Refining a minibinder against a pyridoxamine 5'-phosphate oxidase domain protein

The starting design was a helical minibinder of 81 residues that sat with its first and fourth helices against its target, a pyridoxamine 5'-phosphate oxidase N-terminal domain-containing protein from Actinomycetota. All structures and binding effects described here were computed, not measured.

Target sequence: MTSAQAKNWEDVKSYSLDTDDELELLTAQIECTLIWSGKEGWPMGVIVNFIYRDGTFWLTASEERPRIASIRKDPRVSIAVTSKGSSVKERRSITYKCNATVHSDRETLDRILPEFASAMRPGEPEKAEAFRTMLDSPGRVILELNPVTRIGFDSAKMWKAAEGARPSDSPSAAH

Starting design: MSKKEYRREKRRLIIEYLMVEFGLPSDELLERLMKETEDLSDIEFVEKVIEELAKEKGGGSEEAEKLAEELLYEVFQSEFE

Folding the sequences together gives this model.
Amino acid sequence: MTSAQAKNWEDVKSYSLDTDDELELLTAQIECTLIWSGKEGWPMGVIVNFIYRDGTFWLTASEERPRIASIRKDPRVSIAVTSKGSSVKERRSITYKCNATVHSDRETLDRILPEFASAMRPGEPEKAEAFRTMLDSPGRVILELNPVTRIGFDSAKMWKAAEGARPSDSPSAAH
Amino acid sequence: MSKKEYRREKRRLIIEYLMVEFGLPSDELLERLMKETEDLSDIEFVEKVIEELAKEKGGGSEEAEKLAEELLYEVFQSEFE
């Protein structure tokens, strides 16, 4: 590989989302696209809620949803999160390839559902508790997504580069 | 649990949650809504419950539609696939 490829703007590594911006996005947003291998290998997707805690994505569903059976057969999934609709003003996105684990045990439900419900009803503890109770219906499962590959994108960095922006426009990746 | 019992339990939990969202907790209202929606499809069930709760709160048709959109999006996304 030669360095002649260094300025290919389709090589999005130059526009990668740094760790602080990633955490800001995943903390501010509660909605994602979950993508899995459906029947006959078709890529399927739904817009659902999630929470992100300590490097792990947590989602929930009723176990009778077709996606749960599919994920049990092939646990390779993707999760995509965008800044649109959140408090993050910059246009950002991140996609993870993940391995999914489906949990139905009481310990996982009791640990995750309260955090999930609180994230959906911030500052409203009575509504959050009611939401948690409603979620804890027969057949409730928790999806644990453990990331294995990360692709982050910050469109502000891309637009600045396209404008001929200053060489120092790339933010530090420092934590 | 039979399919009928499973469905009834889920519906009761949904109505109880929605009553908290509307600020209308009432055992009488819960039992009425359960009975009135017993034979409806799940989509019709959600729409009817939200409509009736909006009426009990004193909201109009436009307010009911707005609340239904917000609650369906936030609460029931995983129920539609």

On binder helix 1, Tyr6 and Glu9 rested on target Pro138, while Leu13, Ile14, Tyr17 and Val20 lay along the target helix bearing Ala130, Phe131 and Met134. Binder Lys10 formed a salt bridge with target Glu64, and binder Glu21 paired with target Arg121 and Lys127. From binder helix 4, Val75 touched target Phe131 and Met134, and binder Glu79 paired with target Arg140. This design served as the first lead.

Round 1 changed the binder's tyrosine 17 to phenylalanine, leucine 71 to aspartate, glutamine 77 to asparagine and glutamate 81 to tryptophan. The combination was predicted to be strongly deleterious. The variant could not be placed reliably on the target, so no individual change could be blamed.

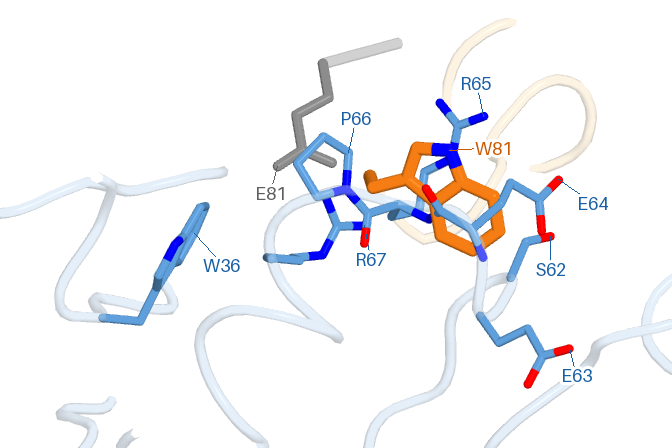
Glutamate 81 (old side chain, gray) to tryptophan (new, orange), overlaid on the earlier pose near target Trp36, Arg65 and Pro66 (blue). Only one of the repeated predictions is pictured each time, with dashes for its possible hydrogen bonds; the text counts only contacts that most of the models share.

In round 2, glutamine 77 to arginine underperformed the starting design in silico. The glutamine had only grazed target Ile47, whereas the arginine lay against target Val46. A charged group may have been a poor match for this nonpolar stretch of strand.

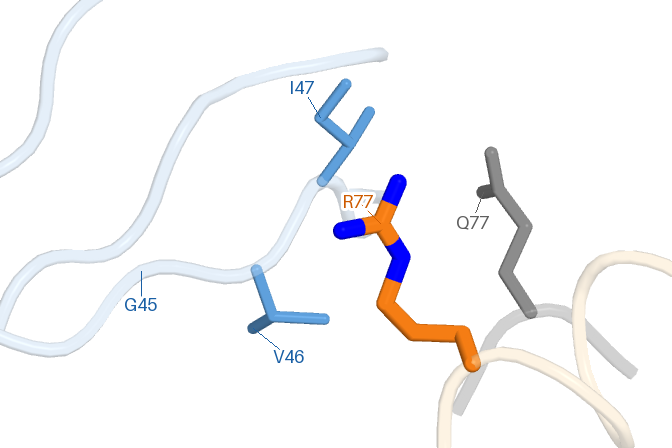
Glutamine 77 to arginine, beside target Gly45, Val46 and Ile47.

Glutamate 81 to lysine, in round 3, was predicted to be highly deleterious. The glutamate had rested on target Pro66, and with lysine no dependable pose emerged. Target Arg65 and Arg67 flank that proline, making charge repulsion a plausible cause.

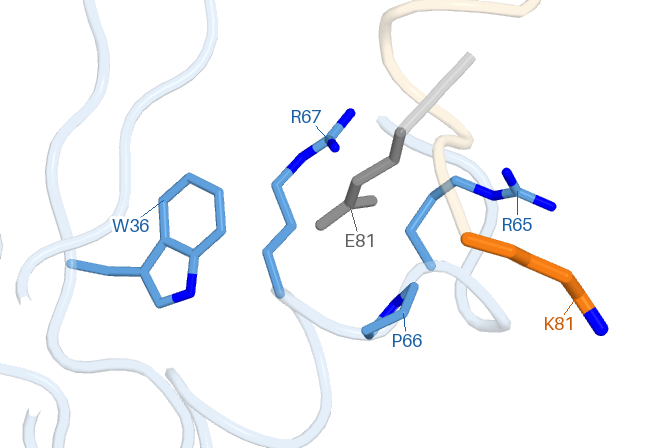
Glutamate 81 to lysine, overlaid on the earlier pose near target Arg65, Pro66 and Arg67.

Round 4 changed serine 78 to glutamate, which underperformed in silico. The serine had brushed target Arg65 and Arg67, but the glutamate found no lasting partner. The salt bridges from binder Lys10 to target Glu64 and from binder Glu79 to target Arg140 also disappeared, suggesting a wider disturbance.

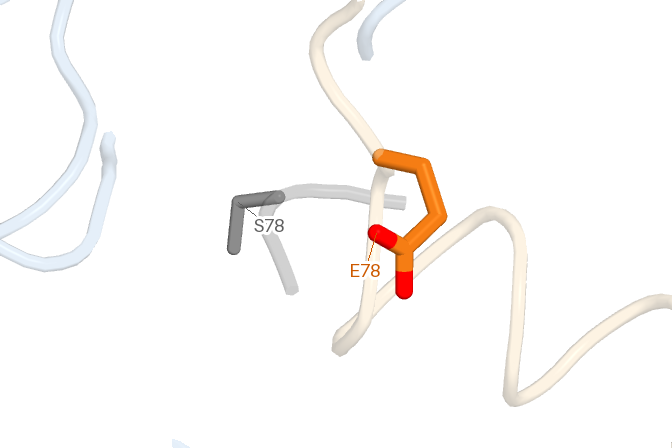
Serine 78 to glutamate, with no target residue near enough to draw.

Round 5 changed glutamate 79 to methionine and was predicted to be beneficial. The position gave up its salt bridge to target Arg140 and its backbone hydrogen bond to target Arg65, settling instead against target Met134 and Leu135. A flexible, nonpolar side chain probably suited that patch better. Binder Met1 left target Pro138, but binder Gln77, Ser78 and Glu81 gained backbone-mediated hydrogen bonds with target Ile47, Arg140 and Arg67, respectively. This variant became the current lead.

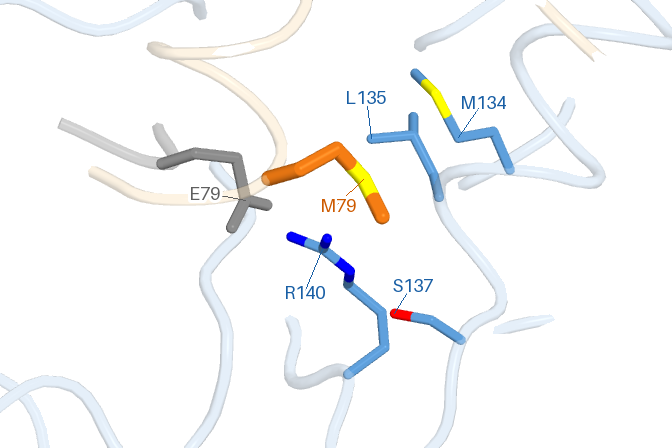
Glutamate 79 to methionine, with target Met134, Leu135 and Arg140.

Round 6 combined alanine 64 to serine, glutamine 77 to asparagine, serine 78 to leucine and methionine 79 to glutamate. It underperformed the current lead by a wide margin in silico. The shorter Asn77 lost the hydrogen bond to target Ile47, Leu78 lost the backbone bond to target Arg140, and Glu79 traded nonpolar packing for its old salt bridge. Any of these might have contributed, while binder position 64 stayed off the interface.

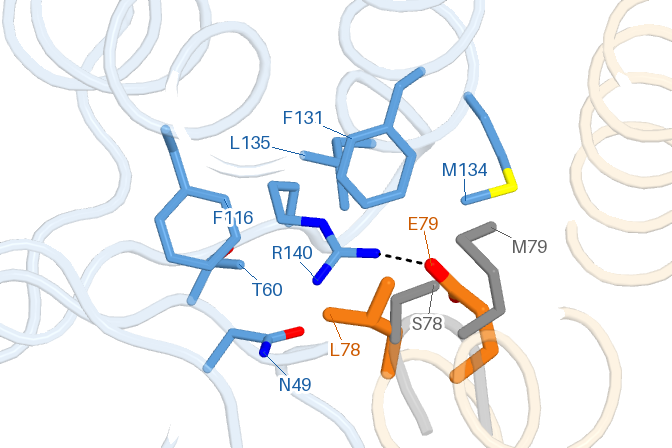
Methionine 79 to glutamate and serine 78 to leucine, near target Phe131, Met134, Leu135 and Arg140.

For valine 75 to lysine, in round 7, the predicted effect was strongly deleterious. The valine had nestled against target Met134, whereas the lysine put a positive charge beside target Arg121. Binder Glu74 lost its salt bridge to that arginine, and binder Lys10 and Tyr73 lost their links to target Glu64 and Glu31. Repulsion and lost packing probably acted together.

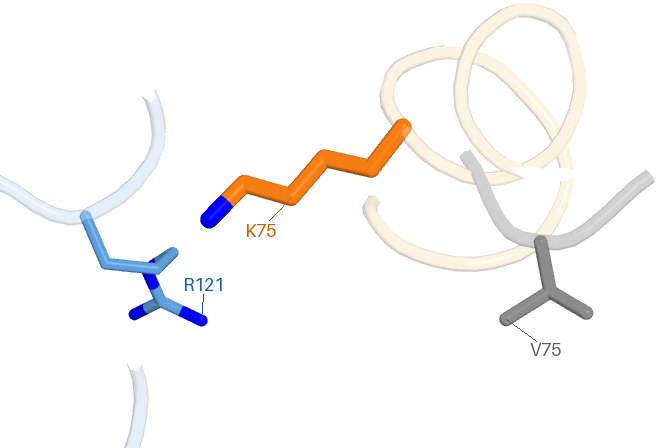
Valine 75 to lysine, beside target Arg121.

Round 8 changed tyrosine 17 to phenylalanine alone, and the variant outperformed the current lead in silico, replacing it. The ring kept its place against target Ala130, Phe131 and Met134, but the hydrogen bond to target Arg121 went with the hydroxyl, and binder Glu21 lost its salt bridge to target Lys127. These losses did not explain the gain, although a wholly nonpolar ring may have suited the patch. The same change had appeared in round 1, showing how a group can conceal a useful member.

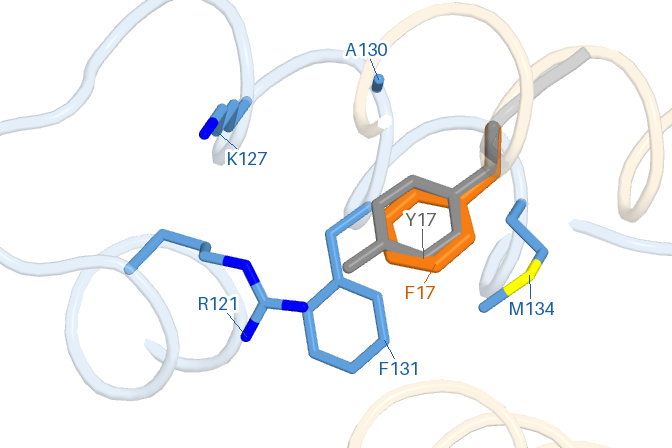
Tyrosine 17 to phenylalanine, with target Arg121, Ala130, Phe131 and Met134.

Round 9 brought serine 41 to aspartate, lysine 55 to arginine, serine 78 to asparagine and glutamate 81 to alanine. Together they were predicted to be beneficial, and all were carried forward. Binder Asn78 kept the backbone bond to target Arg140 while adding a hydrogen bond to target Asn49 and packing against target Phe131 and Leu135. Binder Ala81 preserved the backbone bond to target Arg67, and binder Asp41 and Arg55 made no persistent contact. The asparagine offered the most visible explanation, but it was never tested alone.

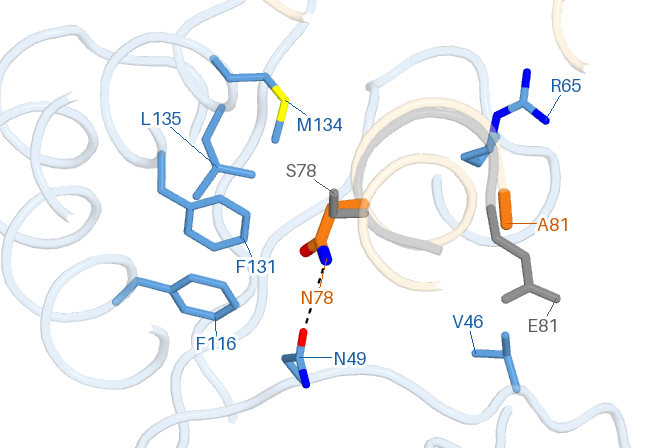
Serine 78 to asparagine and glutamate 81 to alanine, with target Asn49, Arg65, Phe131 and Leu135.

In round 10, tyrosine 6 to phenylalanine, isoleucine 14 to phenylalanine, glutamate 21 to arginine and asparagine 78 to serine severely underperformed in silico. No reliable pose was found. Binder Glu21 had paired with target Arg121 and touched target Lys127, so reversing its charge was one suspect, alongside added bulk against target Met134 and removal of the amide that met target Asn49.

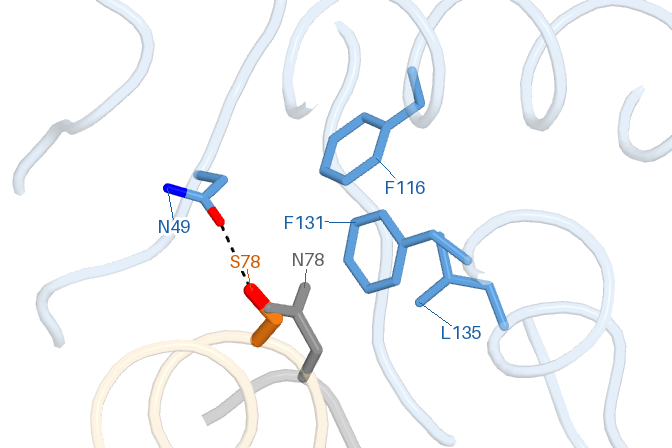
Asparagine 78 to serine, with target Asn49, Phe116, Phe131 and Leu135.

Round 11 changed methionine 19 to leucine, valine 46 to leucine, methionine 79 to glutamate and alanine 81 to glutamine, a set predicted to be deleterious. Neither leucine engaged the target. Binder Glu79 regained its salt bridge to target Arg140 but lost touch with target Leu135. Binder Gln81 added contact with target Val46 and a hydrogen bond to the backbone of target Ile47, apparently too little to compensate.

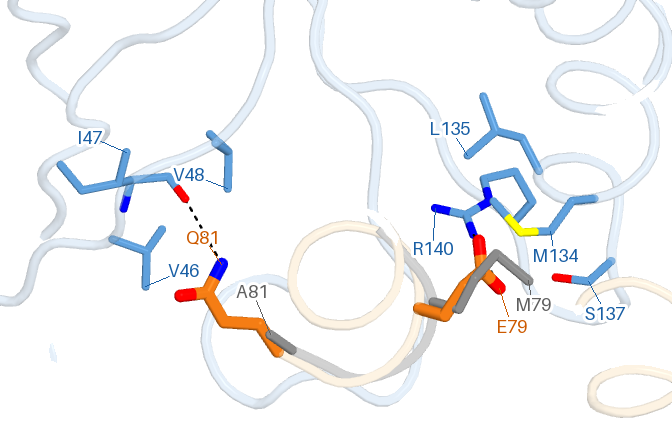
Methionine 79 to glutamate and alanine 81 to glutamine, near target Val46, Ile47, Met134 and Arg140.

Round 12 joined glutamate 9 to tyrosine, isoleucine 14 to methionine, glutamate 74 to isoleucine and phenylalanine 80 to valine in a variant that greatly underperformed in silico. Binder Ile74 still touched target Phe131 but could not pair with target Arg121, which turned to binder Glu70. The other changed positions kept their partners, so the contacts did not account for the size of the drop.

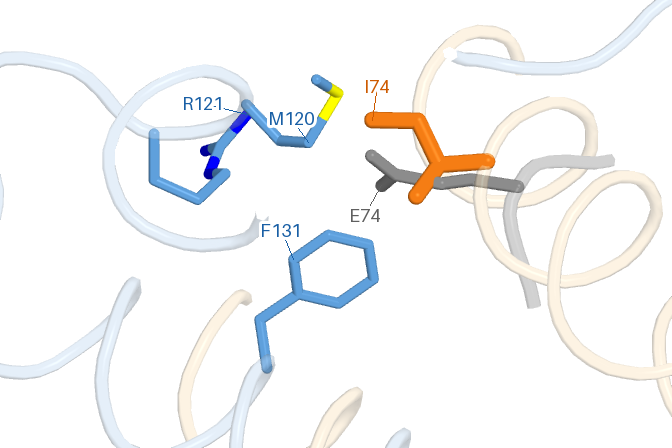
Glutamate 74 to isoleucine, with target Met120, Arg121 and Phe131.

Round 13 changed phenylalanine 17 to tyrosine, glutamine 77 to asparagine, asparagine 78 to isoleucine and methionine 79 to glutamate. The result was predicted to be deleterious. Binder Tyr17 and Glu79 recovered their polar links to target Arg121 and Arg140. However, helix 4 lost its hydrogen bonds to target Ile47 and Asn49 and its packing against target Leu135, which may have mattered more.

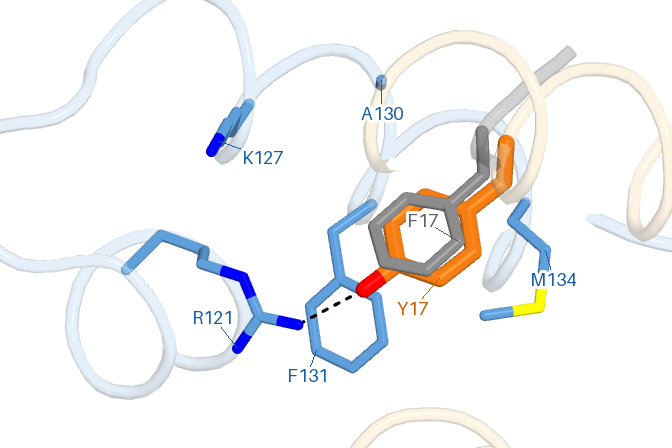
Phenylalanine 17 to tyrosine, with target Arg121, Ala130, Phe131 and Met134.

Tyrosine 6 to arginine, in round 14, was predicted to be neutral and was not kept. Both side chains leaned on target Pro138, suggesting that arginine's long hydrocarbon stem could stand in for the ring.

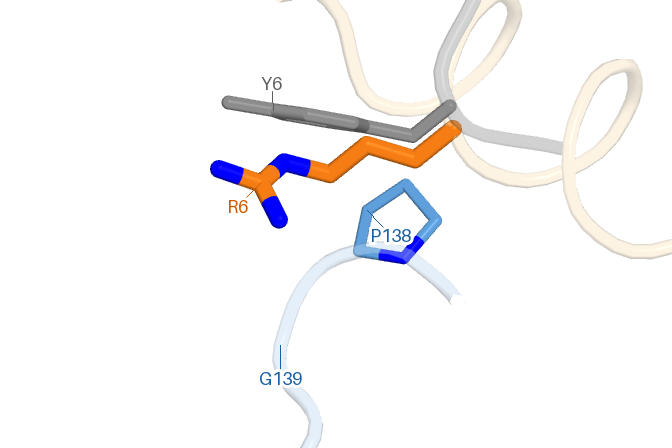
Tyrosine 6 to arginine, beside target Pro138 and Gly139.

Round 15 combined phenylalanine 17 to tryptophan, glutamate 21 to aspartate, methionine 79 to glutamine and alanine 81 to tyrosine, and underperformed sharply in silico. The binder had no trustworthy placement. Larger rings, a shorter reach toward target Arg121 and a polar group facing target Met134 and Leu135 were all possible causes.

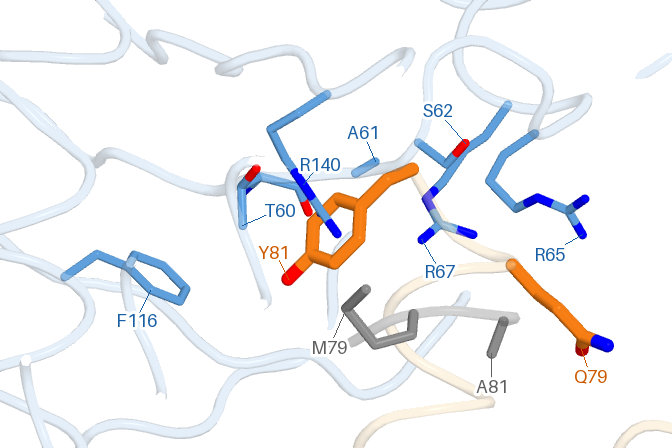
Alanine 81 to tyrosine and methionine 79 to glutamine, overlaid on the earlier pose near target Arg65, Arg67 and Arg140.

In round 16, aspartate 39 to glycine was predicted to be neutral, leaving the current lead in place. This binder loop position had no stable contact with the target in either form, and it seemed to tolerate the extra flexibility.

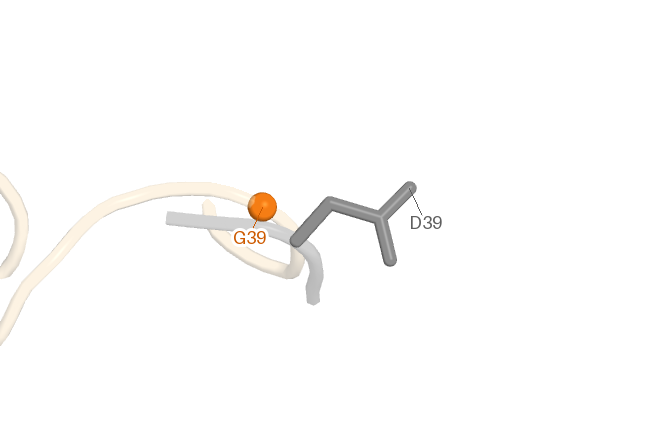
Aspartate 39 to glycine, with no target residue close enough to show.

Round 17 changed alanine 64 to valine, with a neutral predicted effect, and the alanine was retained. Although on binder helix 4, neither residue engaged the target, which probably explained the indifference.

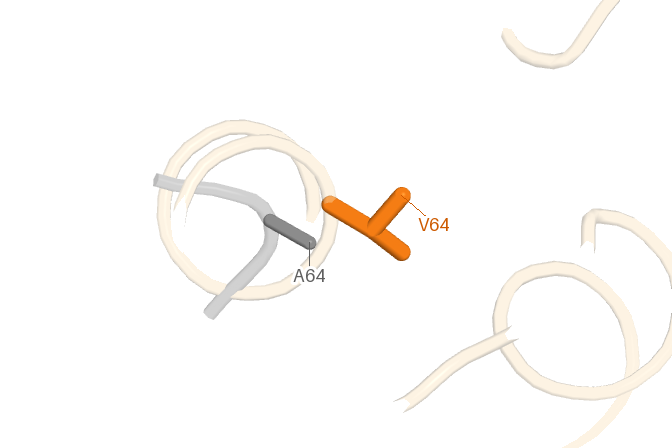
Alanine 64 to valine, with no target residue within drawing range.

Round 18 changed tyrosine 6 to arginine, isoleucine 43 to glutamate, asparagine 78 to glutamine and methionine 79 to glutamate. In silico, it underperformed the current lead. Binder Arg6 stayed on target Pro138, and binder Glu43 lay off the interface. Binder Gln78 still reached target Asn49 but lost the backbone bond to target Arg140, while binder Glu79 again gave up target Leu135. The salt bridge from binder Lys10 to target Glu64 also went, and these effects could not be separated.

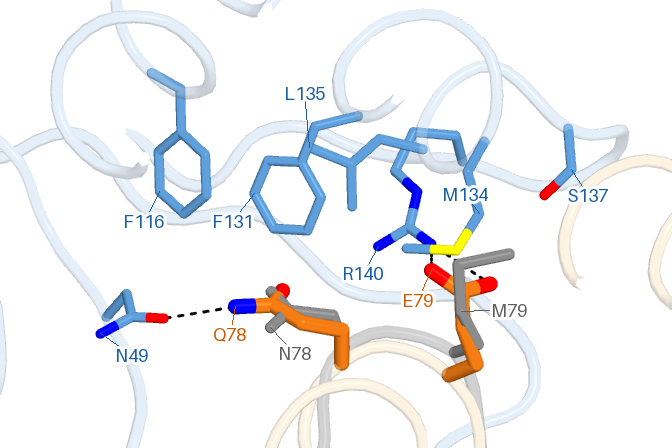
Asparagine 78 to glutamine and methionine 79 to glutamate, with target Asn49, Phe131, Leu135 and Arg140.

The best design overall came from round 9 and far outperformed the starting design in silico. It differed from the start by Phe17, Asp41, Arg55, Asn78, Met79 and Ala81, and its interface was modelled with confidence.

Final design: MSKKEYRREKRRLIIEFLMVEFGLPSDELLERLMKETEDLDDIEFVEKVIEELAREKGGGSEEAEKLAEELLYEVFQNMFA

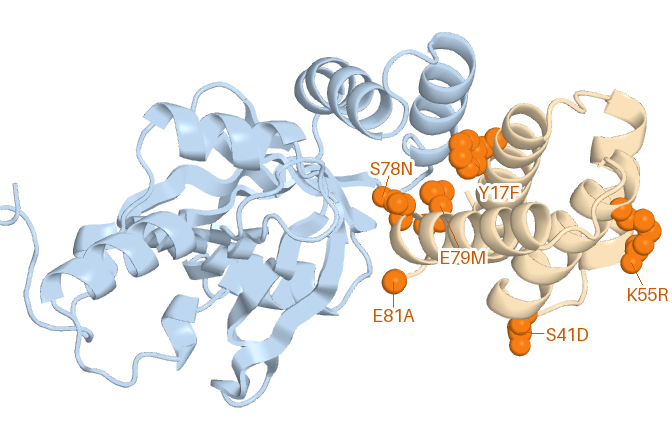
The final complex, with the target pale blue, the binder pale orange and side chains that differ from the start as orange spheres.

The predictions favored a binder that covered target Ala130, Phe131, Met134 and Leu135 with nonpolar side chains. Binder Phe17 and Met79 had the clearest support, each improving the design alone despite giving up a polar interaction. Around them, the favored binder kept acidic Glu21 and Glu74 at target Arg121 and basic Lys10 at target Glu64. Its Gln77 and Asn78 offered amides to target Ile47 and Asn49, and the backbone of its last two residues met target Arg65 and Arg67. Evidence for these surrounding positions came largely from grouped changes and was less certain.

The predictions disfavored lysine at binder positions 75 and 81, both near target arginines, as well as arginine at binder position 77 and glutamate at 78 or 79. Large rings at binder position 81 appeared only in combinations that lost a reliable pose, leaving alanine the safer choice. There was more freedom at binder position 6, which accepted arginine, and at positions 39 and 64, away from the interface.